The target is a DUF4145 domain-containing protein.

Target sequence: MKPQKEHSIRAYELLYDLEHALKKIITLTLPLQIKQDPTYSNLVNIIILNNLIPLNQDQLHHLTQTKVTRNQVCHMKPVIKEDIDNLRKVYSLAENVLMKLEHKDEMRKASRKQAYRKRVDNERRFGS

Starting minibinder sequence: MEKQYEVAMFDGDDSITYEVTEEQLKKMEKNFQGYIDPETNKYYSKNGELLNEKDYEFVPVEIFDKDGKLLKKEFFAVKKKQ

Folding the sequences together gives this model.
Amino acid sequence: MKPQKEHSIRAYELLYDLEHALKKIITLTLPLQIKQDPTYSNLVNIIILNNLIPLNQDQLHHLTQTKVTRNQVCHMKPVIKEDIDNLRKVYSLAENVLMKLEHKDEMRKASRKQAYRKRVDNERRFGS
Amino acid sequence: MEKQYEVAMFDGDDSITYEVTEEQLKKMEKNFQGYIDPETNKYYSKNGELLNEKDYEFVPVEIFDKDGKLLKKEFFAVKKKQ
């Protein structure tokens, strides 16, 4: 496989995972009614404006640059290694936030299940 | 559930609108970086300095109340790489 094609495939894979992570972060943190199917650029802008991923100024630039990389991939334009390294860095930041949010959500579900079981057990033991 | 606002964000031909609480709106206001002159559509810093579109990527934001009335036009900006 030619190096340019290999880079484009890798960037697409990273962008797919990154977009999924951003969507999940938004879903888990904002009680929004989004009536449209958001574009990738929409997702990035929501993340930035609402501070959903803690970012310093360099990281903010890196996240914004992923919009450019996505447009390059979508238009079959060349993607260089630096763009792929940038995608990896941004994905790592997003994945770290998402993992914490998913863990927190799992603990809430477990606590509700325990509380439900305690109520059912009490009703069985003490009647009615 | 206090008053709700609508936020519209614009990025080139793309736009998205979503609802936020008053608390969420107050938090995002810290990220707004100035104002847009409604007659010229030029971007100014909070200090009134004209910002050069070559140096920044601007994301205009419009805030509406629950009745659909435009309350204000804001923006955030990300400095372009040198």

All structures and outcomes here come from a structure prediction model, not from measurement, and real binding may differ.

The M9Q mutant is predicted to bind worse than the starting design. Met9, on the binder's first strand, lies against Asn45, Ile46 and Leu49 of a target helix. Glutamine still reaches Ile46 and Leu49 but loses Asn45, and nearby the binder's Asp11 gives up its hydrogen bond to Asn45 and its salt bridge to the target's Lys67. Although similar to methionine in length, glutamine ends in an amide, which probably suits these hydrophobic neighbors poorly.

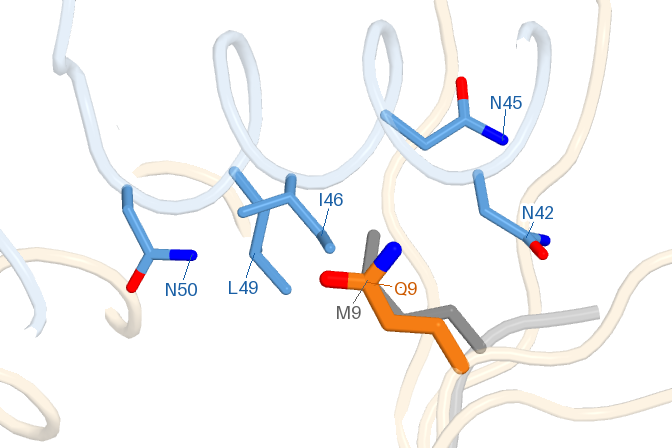
M9Q, with the old side chain in gray, the new one in orange, and target residues Asn42, Asn45, Ile46, Leu49 and Asn50 in blue. Each close-up shows one of several predicted models, with close polar atoms joined by dashes; some don't hold up in repeat predictions, and the text doesn't count them.

M28I leaves predicted binding about the same. Met28, in the binder's first helix, rests against the target's Leu49. Isoleucine keeps that contact and adds the target's Asn50, while the hydrogen bond from binder Asn31 to target Asn51 disappears. Either hydrophobic side chain seems adequate, and the parent keeps methionine.

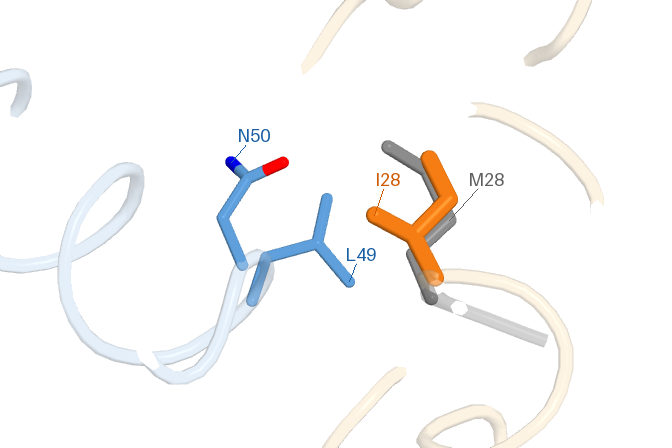
M28I beside target residues Leu49 and Asn50.

The calculation is indifferent to I16V. On the binder's second strand, Ile16 touches the target's Ile34, Gln36, Pro38, Asn42 and Ile46, whereas the shorter valine holds only Asn42 and Ile46. Binder Asp11 again loses its bonds to Asn45 and Lys67. The target's Lys35, however, gains a salt bridge with binder Glu6 and a backbone hydrogen bond with binder Thr17, which may compensate. The parent is unchanged.

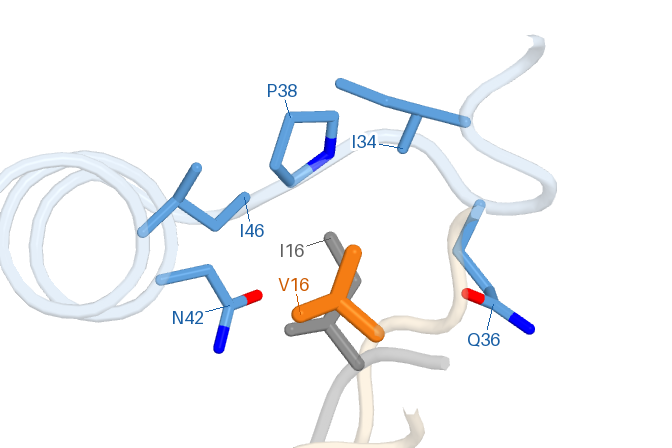
I16V with target residues Ile34, Gln36, Pro38, Asn42 and Ile46.

V20A is computed to be unfavorable. Val20, further along the second strand, only grazes the target's Leu32, and alanine makes no lasting contact. So small a loss hardly explains the outcome. Valine favors strands much more than alanine does, so it may matter mainly for the binder's own structure.

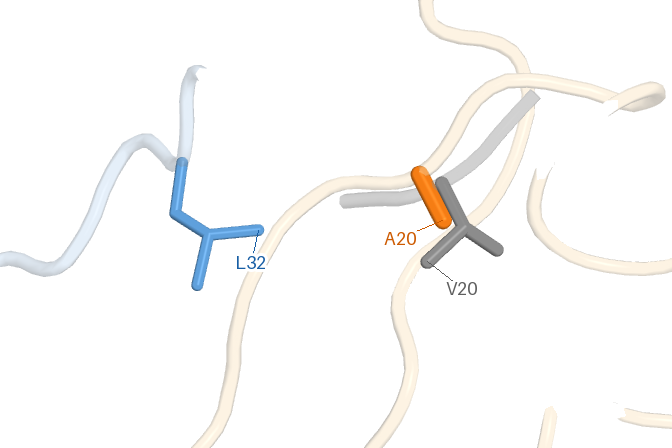
V20A near the target's Leu32.

Y18R is strongly disfavored by the calculation. Tyr18, also on the second strand, sets its ring against the target's Leu32 and Ile46 and hydrogen bonds to Asn50. With arginine, the model cannot place the binder reliably, so there are no new contacts to read. A flexible, charged side chain is plausibly a poor substitute for a ring that covers hydrophobic surface.

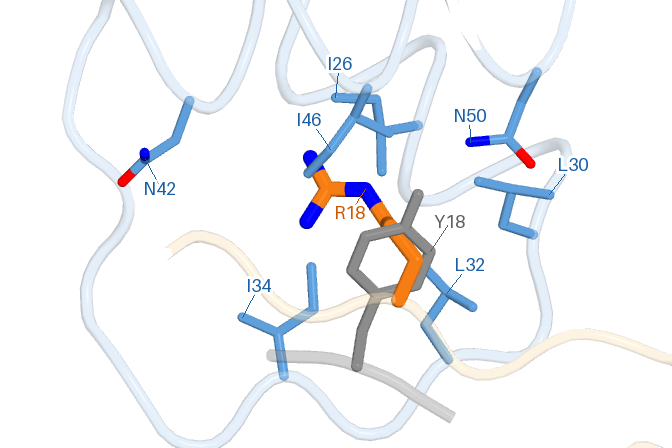
Y18R laid onto the parent's pose, with target residues including Leu32, Ile34, Ile46 and Asn50.

With V7D, predicted binding is much worse. Val7, on the first strand, has only a glancing contact with the target's Leu49, yet the aspartate mutant finds no dependable docking position. Aspartate is a weak strand former and costly to bury, so it may disturb the binder's sheet or bring charge too near the leucine.

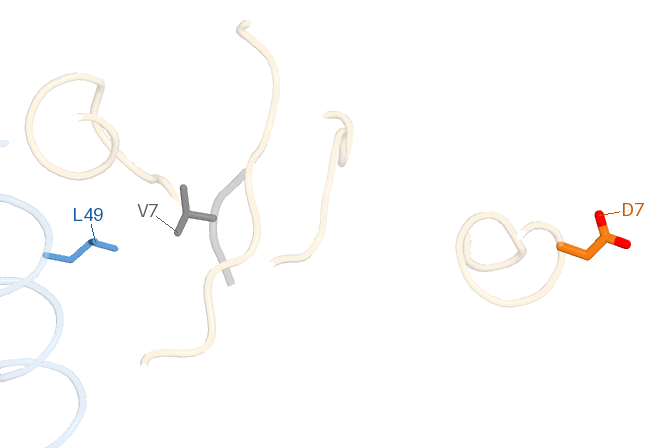
V7D overlaid on the parent's pose, near the target's Leu49.

The calculation disfavors D14Y. Asp14, on the second strand, sits against the target's Thr39 and hydrogen bonds to it. Tyrosine loses both interactions and merely brushes the target's Gln36, Asp37 and Asn42, while binder Asp11 lets go of Asn45 and Lys67. The bulky ring seems to find no snug place on this polar stretch.

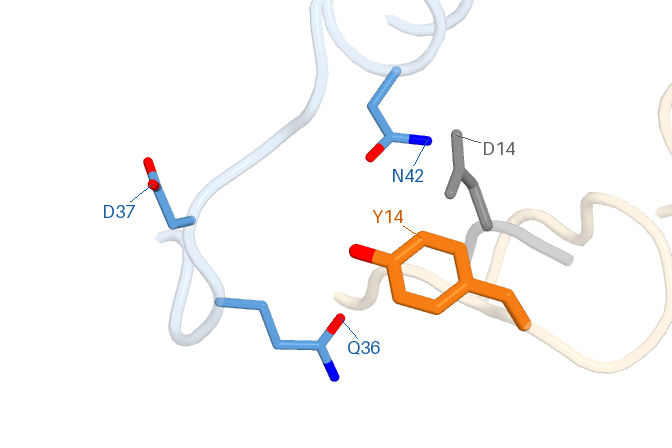
D14Y, with the parent laid onto the mutant's pose, beside target residues Gln36, Asp37 and Asn42.

E57F is predicted to bind better. Glu57, on the binder's fifth strand, touches the target's Thr64 and forms a salt bridge with Lys67. Phenylalanine gives up the bridge but keeps Thr64 and extends to Val68, and binder Lys81 gains a backbone hydrogen bond to the target's His61. Covering nonpolar surface on this helix is probably worth more than an ion pair that must compete with water. This mutant becomes the parent.

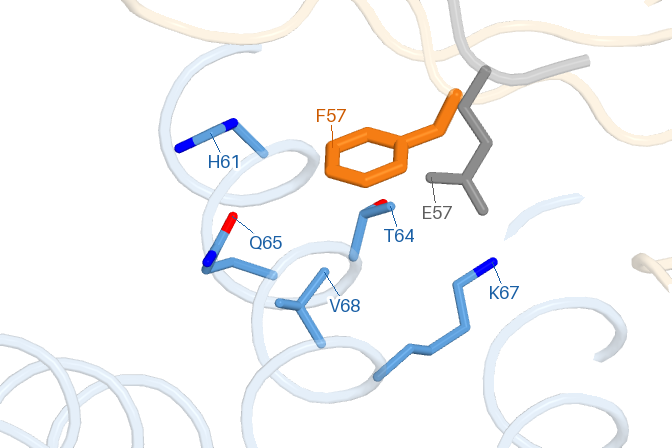
E57F with target residues His61, Thr64, Gln65, Lys67 and Val68.

Q4I/M9Q is computed to be strongly unfavorable. Position 4, on the first strand, makes no consistent target contact with either side chain. Gln9 touches the target's Asn45, Ile46 and Leu49 just as methionine does, while binder Phe57 slips off Val68. The earlier M9Q result makes glutamine the natural suspect, but this pair cannot apportion the loss.

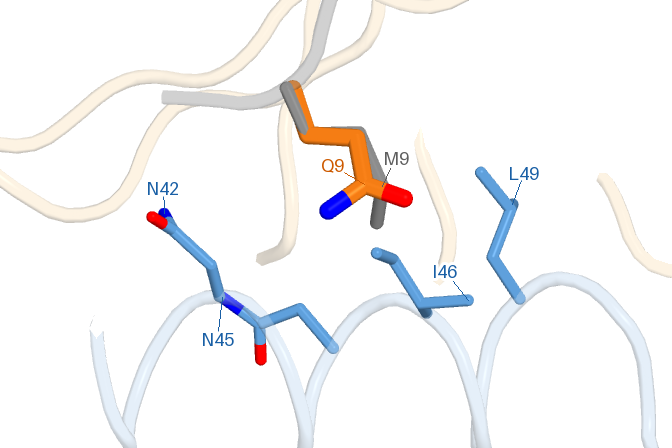
The M9Q mutation of the pair, with target residues Asn42, Asn45, Ile46 and Leu49.

M28I/L70F is neither favored nor disfavored by the calculation. Ile28 again adds the target's Asn50 to its contact with Leu49, and binder loop position 70 stays clear of the target as leucine or phenylalanine. The backbone hydrogen bond from binder Ser15 to target Gln36 is lost without evident cost. Neither mutation is kept.

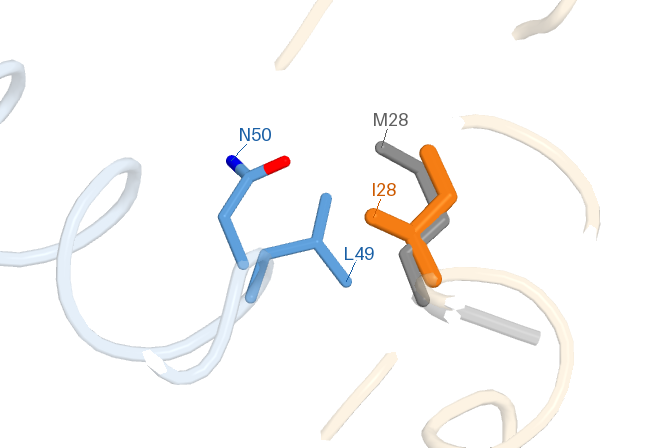
The M28I mutation of the pair, beside target residues Leu49 and Asn50.

Predicted binding holds roughly steady with F32M/K81S. Both positions lie in binder loops. Methionine takes over from Phe32 against the target's Leu49, preserving a hydrophobic contact. Ser81 lacks lysine's salt bridge to the target's Asp58 but still touches His61 and keeps the backbone hydrogen bond to it. Neither the ring nor the charge appears essential in this combination, and the parent stands.

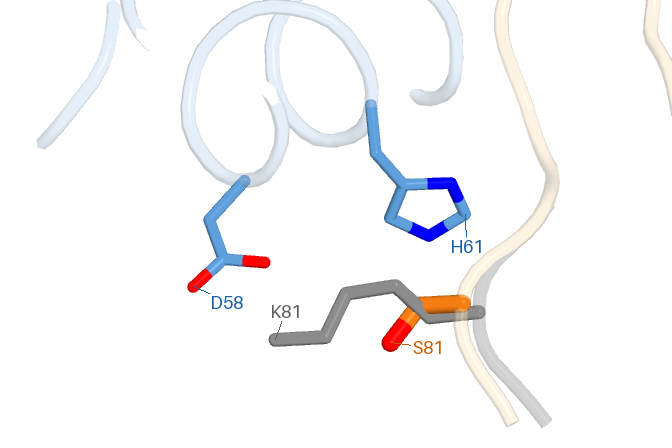
K81S with target residues Asp58 and His61.

The S15T/V59I mutant is predicted to bind far worse. On the second strand, threonine loses the backbone hydrogen bond that Ser15 makes to the target's Gln36. On the fifth, Ile59 adds the target's Ile48 to valine's contact with Asn45, but binder Phe76 comes away from Asn45 and Leu49. The extra bulk may displace Phe76, though the effects of the two mutations cannot be separated.

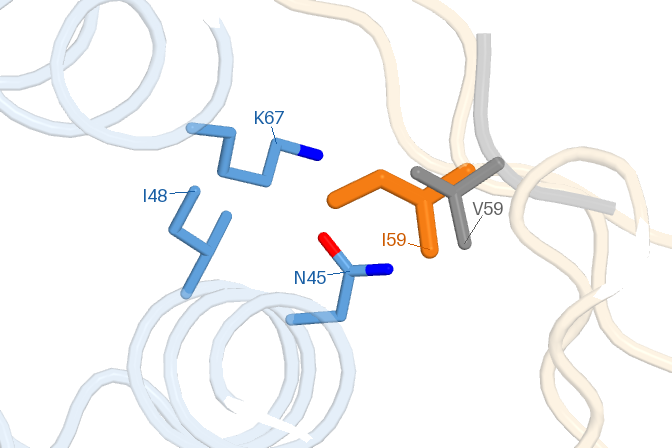
V59I with target residues Asn45, Ile48 and Lys67.

M9R is heavily disfavored by the calculation. Where Met9 nestles against the target's Asn45, Ile46 and Leu49, arginine leaves the model without a trustworthy arrangement of the two chains. As with glutamine, the likely problem is a polar group at a site shielded from water, here with greater length and a full charge.

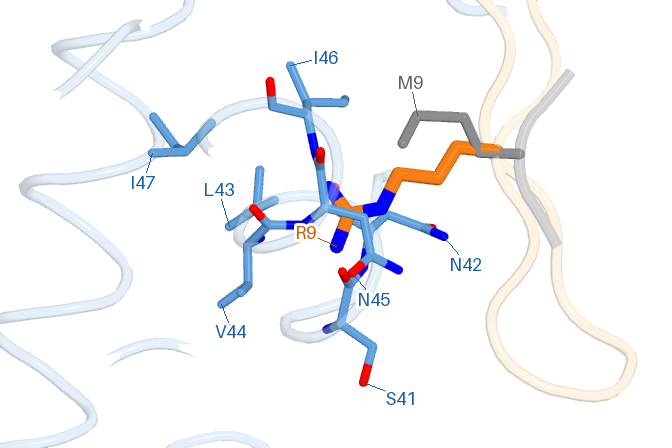
M9R laid onto the parent's pose, with the target stretch from Ser41 to Ile47.

D14E/N31F is computed to be about neutral. Glu14 preserves aspartate's contact and hydrogen bond with the target's Thr39, which tyrosine could not. In the first helix, Asn31 hydrogen bonds to the target's Asn51 and the backbone of Leu49, and phenylalanine instead leans against those same residues. Surface contact may be making up for the lost bonds. The parent stays as it is.

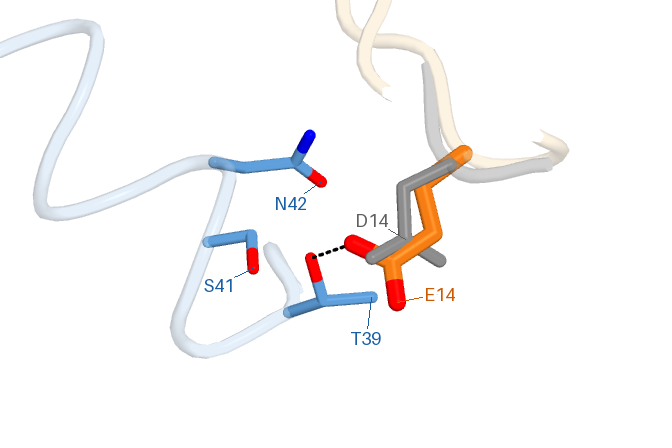
D14E with target residues Thr39, Ser41 and Asn42.

For S15M/E19R, the prediction is worse binding. Both mutations fall on the second strand. Met15 loses serine's backbone hydrogen bond to the target's Gln36, and position 19 trades a faint contact with the target's Gln33 for equally faint ones with Pro31 and Leu32. Binder Asp11 and Asp14 also switch hydrogen bond partners, which suggests that this edge of the sheet shifts. Either mutation could be responsible.

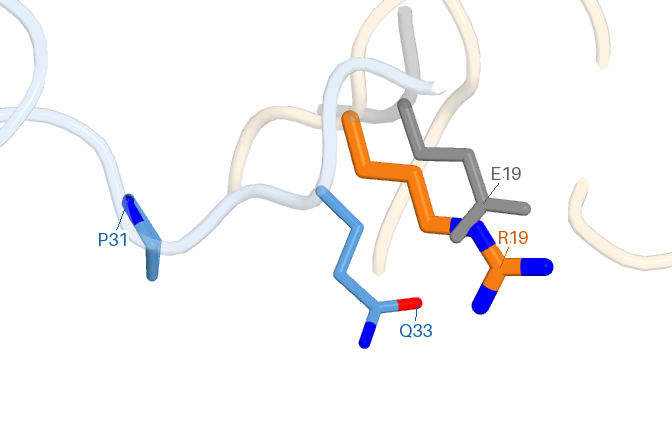
E19R near target residues Pro31 and Gln33.

Q4I/D67N is favored by the calculation. Unlike glutamine, Ile4 now reaches the target's Leu32, while binder loop position 67 remains off the interface as aspartate or asparagine. The second strand adjusts too: Tyr18 moves from the target's Leu32 to Ile34, and Thr21 settles against Pro31 and Leu32. Better coverage of this hydrophobic loop is a plausible cause, but Ile4 made no such contact when paired with M9Q, and neither mutation is tested alone. Both pass into the new parent.

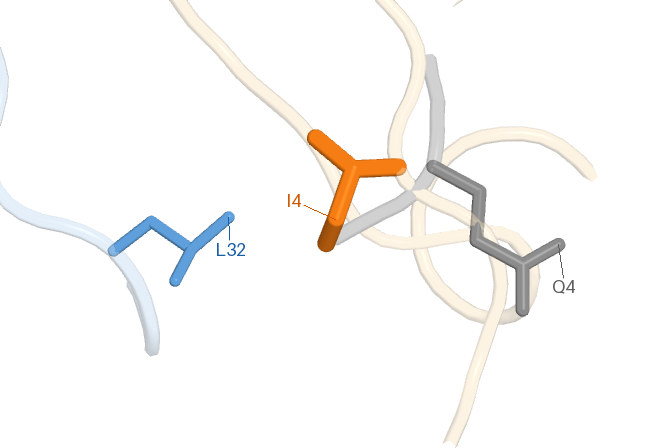
The Q4I mutation of the pair, beside the target's Leu32.

In this parent, M9Q is predicted to bind much worse. Gln9 retains methionine's contacts with the target's Asn45, Ile46 and Leu49, while binder Tyr18 returns from Ile34 to Leu32 and binder Thr21 loses Pro31. Touching the same residues does not make side chains equivalent: the amide probably sheds water without gaining hydrogen bonds in return. Met9 stays.

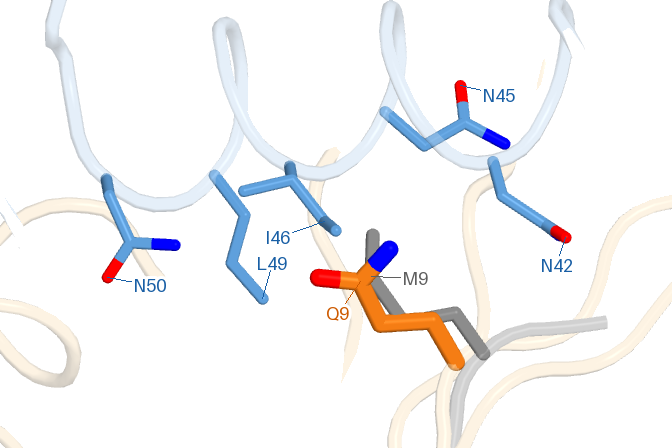
M9Q with target residues Asn42, Asn45, Ile46, Leu49 and Asn50.

The best design overall carries Q4I/E57F/D67N. It is predicted to bind far better than the starting design, and its interface is modelled with confidence.

Final sequence: MEKIYEVAMFDGDDSITYEVTEEQLKKMEKNFQGYIDPETNKYYSKNGELLNEKDYFFVPVEIFDKNGKLLKKEFFAVKKKQ

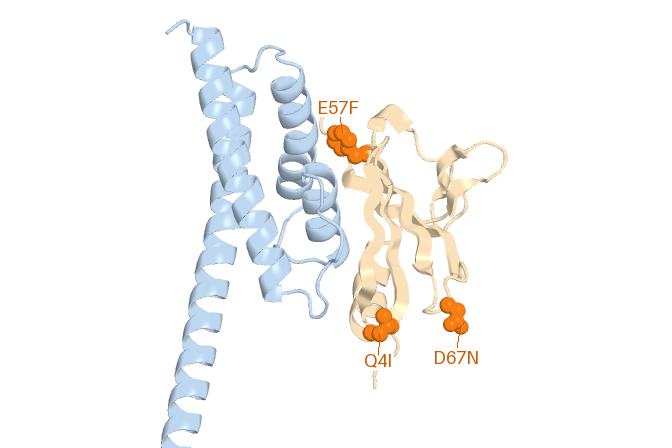
The whole final complex, with the target in pale blue, the binder in pale orange, and side chains that differ from the start as orange spheres.

The predictions favor a binder that covers the target's Asn45, Ile46 and Leu49 with largely nonpolar side chains. Binder Met9 is the best-supported choice, surrounded by Ile16, Val59, Val61 and Phe76, with Tyr18 supplying both a ring against Ile46 and a hydrogen bond to Asn50. Binder positions 28 and 32 also meet Leu49 and accept the hydrophobic alternatives tried. On the flanks, the calculation prefers phenylalanine at binder position 57 against the target's Thr64 and Val68, and it favors Ile4 beside the target's Leu32 when Asn67 accompanies it in the binder.

Polar contacts look more negotiable. Binder position 14 suits an acidic side chain near the target's Thr39, while individual bonds from binder Asp11, Asn31 and Lys81 can be lost with little predicted change. The calculation argues against glutamine or arginine at binder position 9, arginine at 18, aspartate at 7, alanine at 20 and tyrosine at 14. It also disfavors S15T/V59I and S15M/E19R, although only as pairs.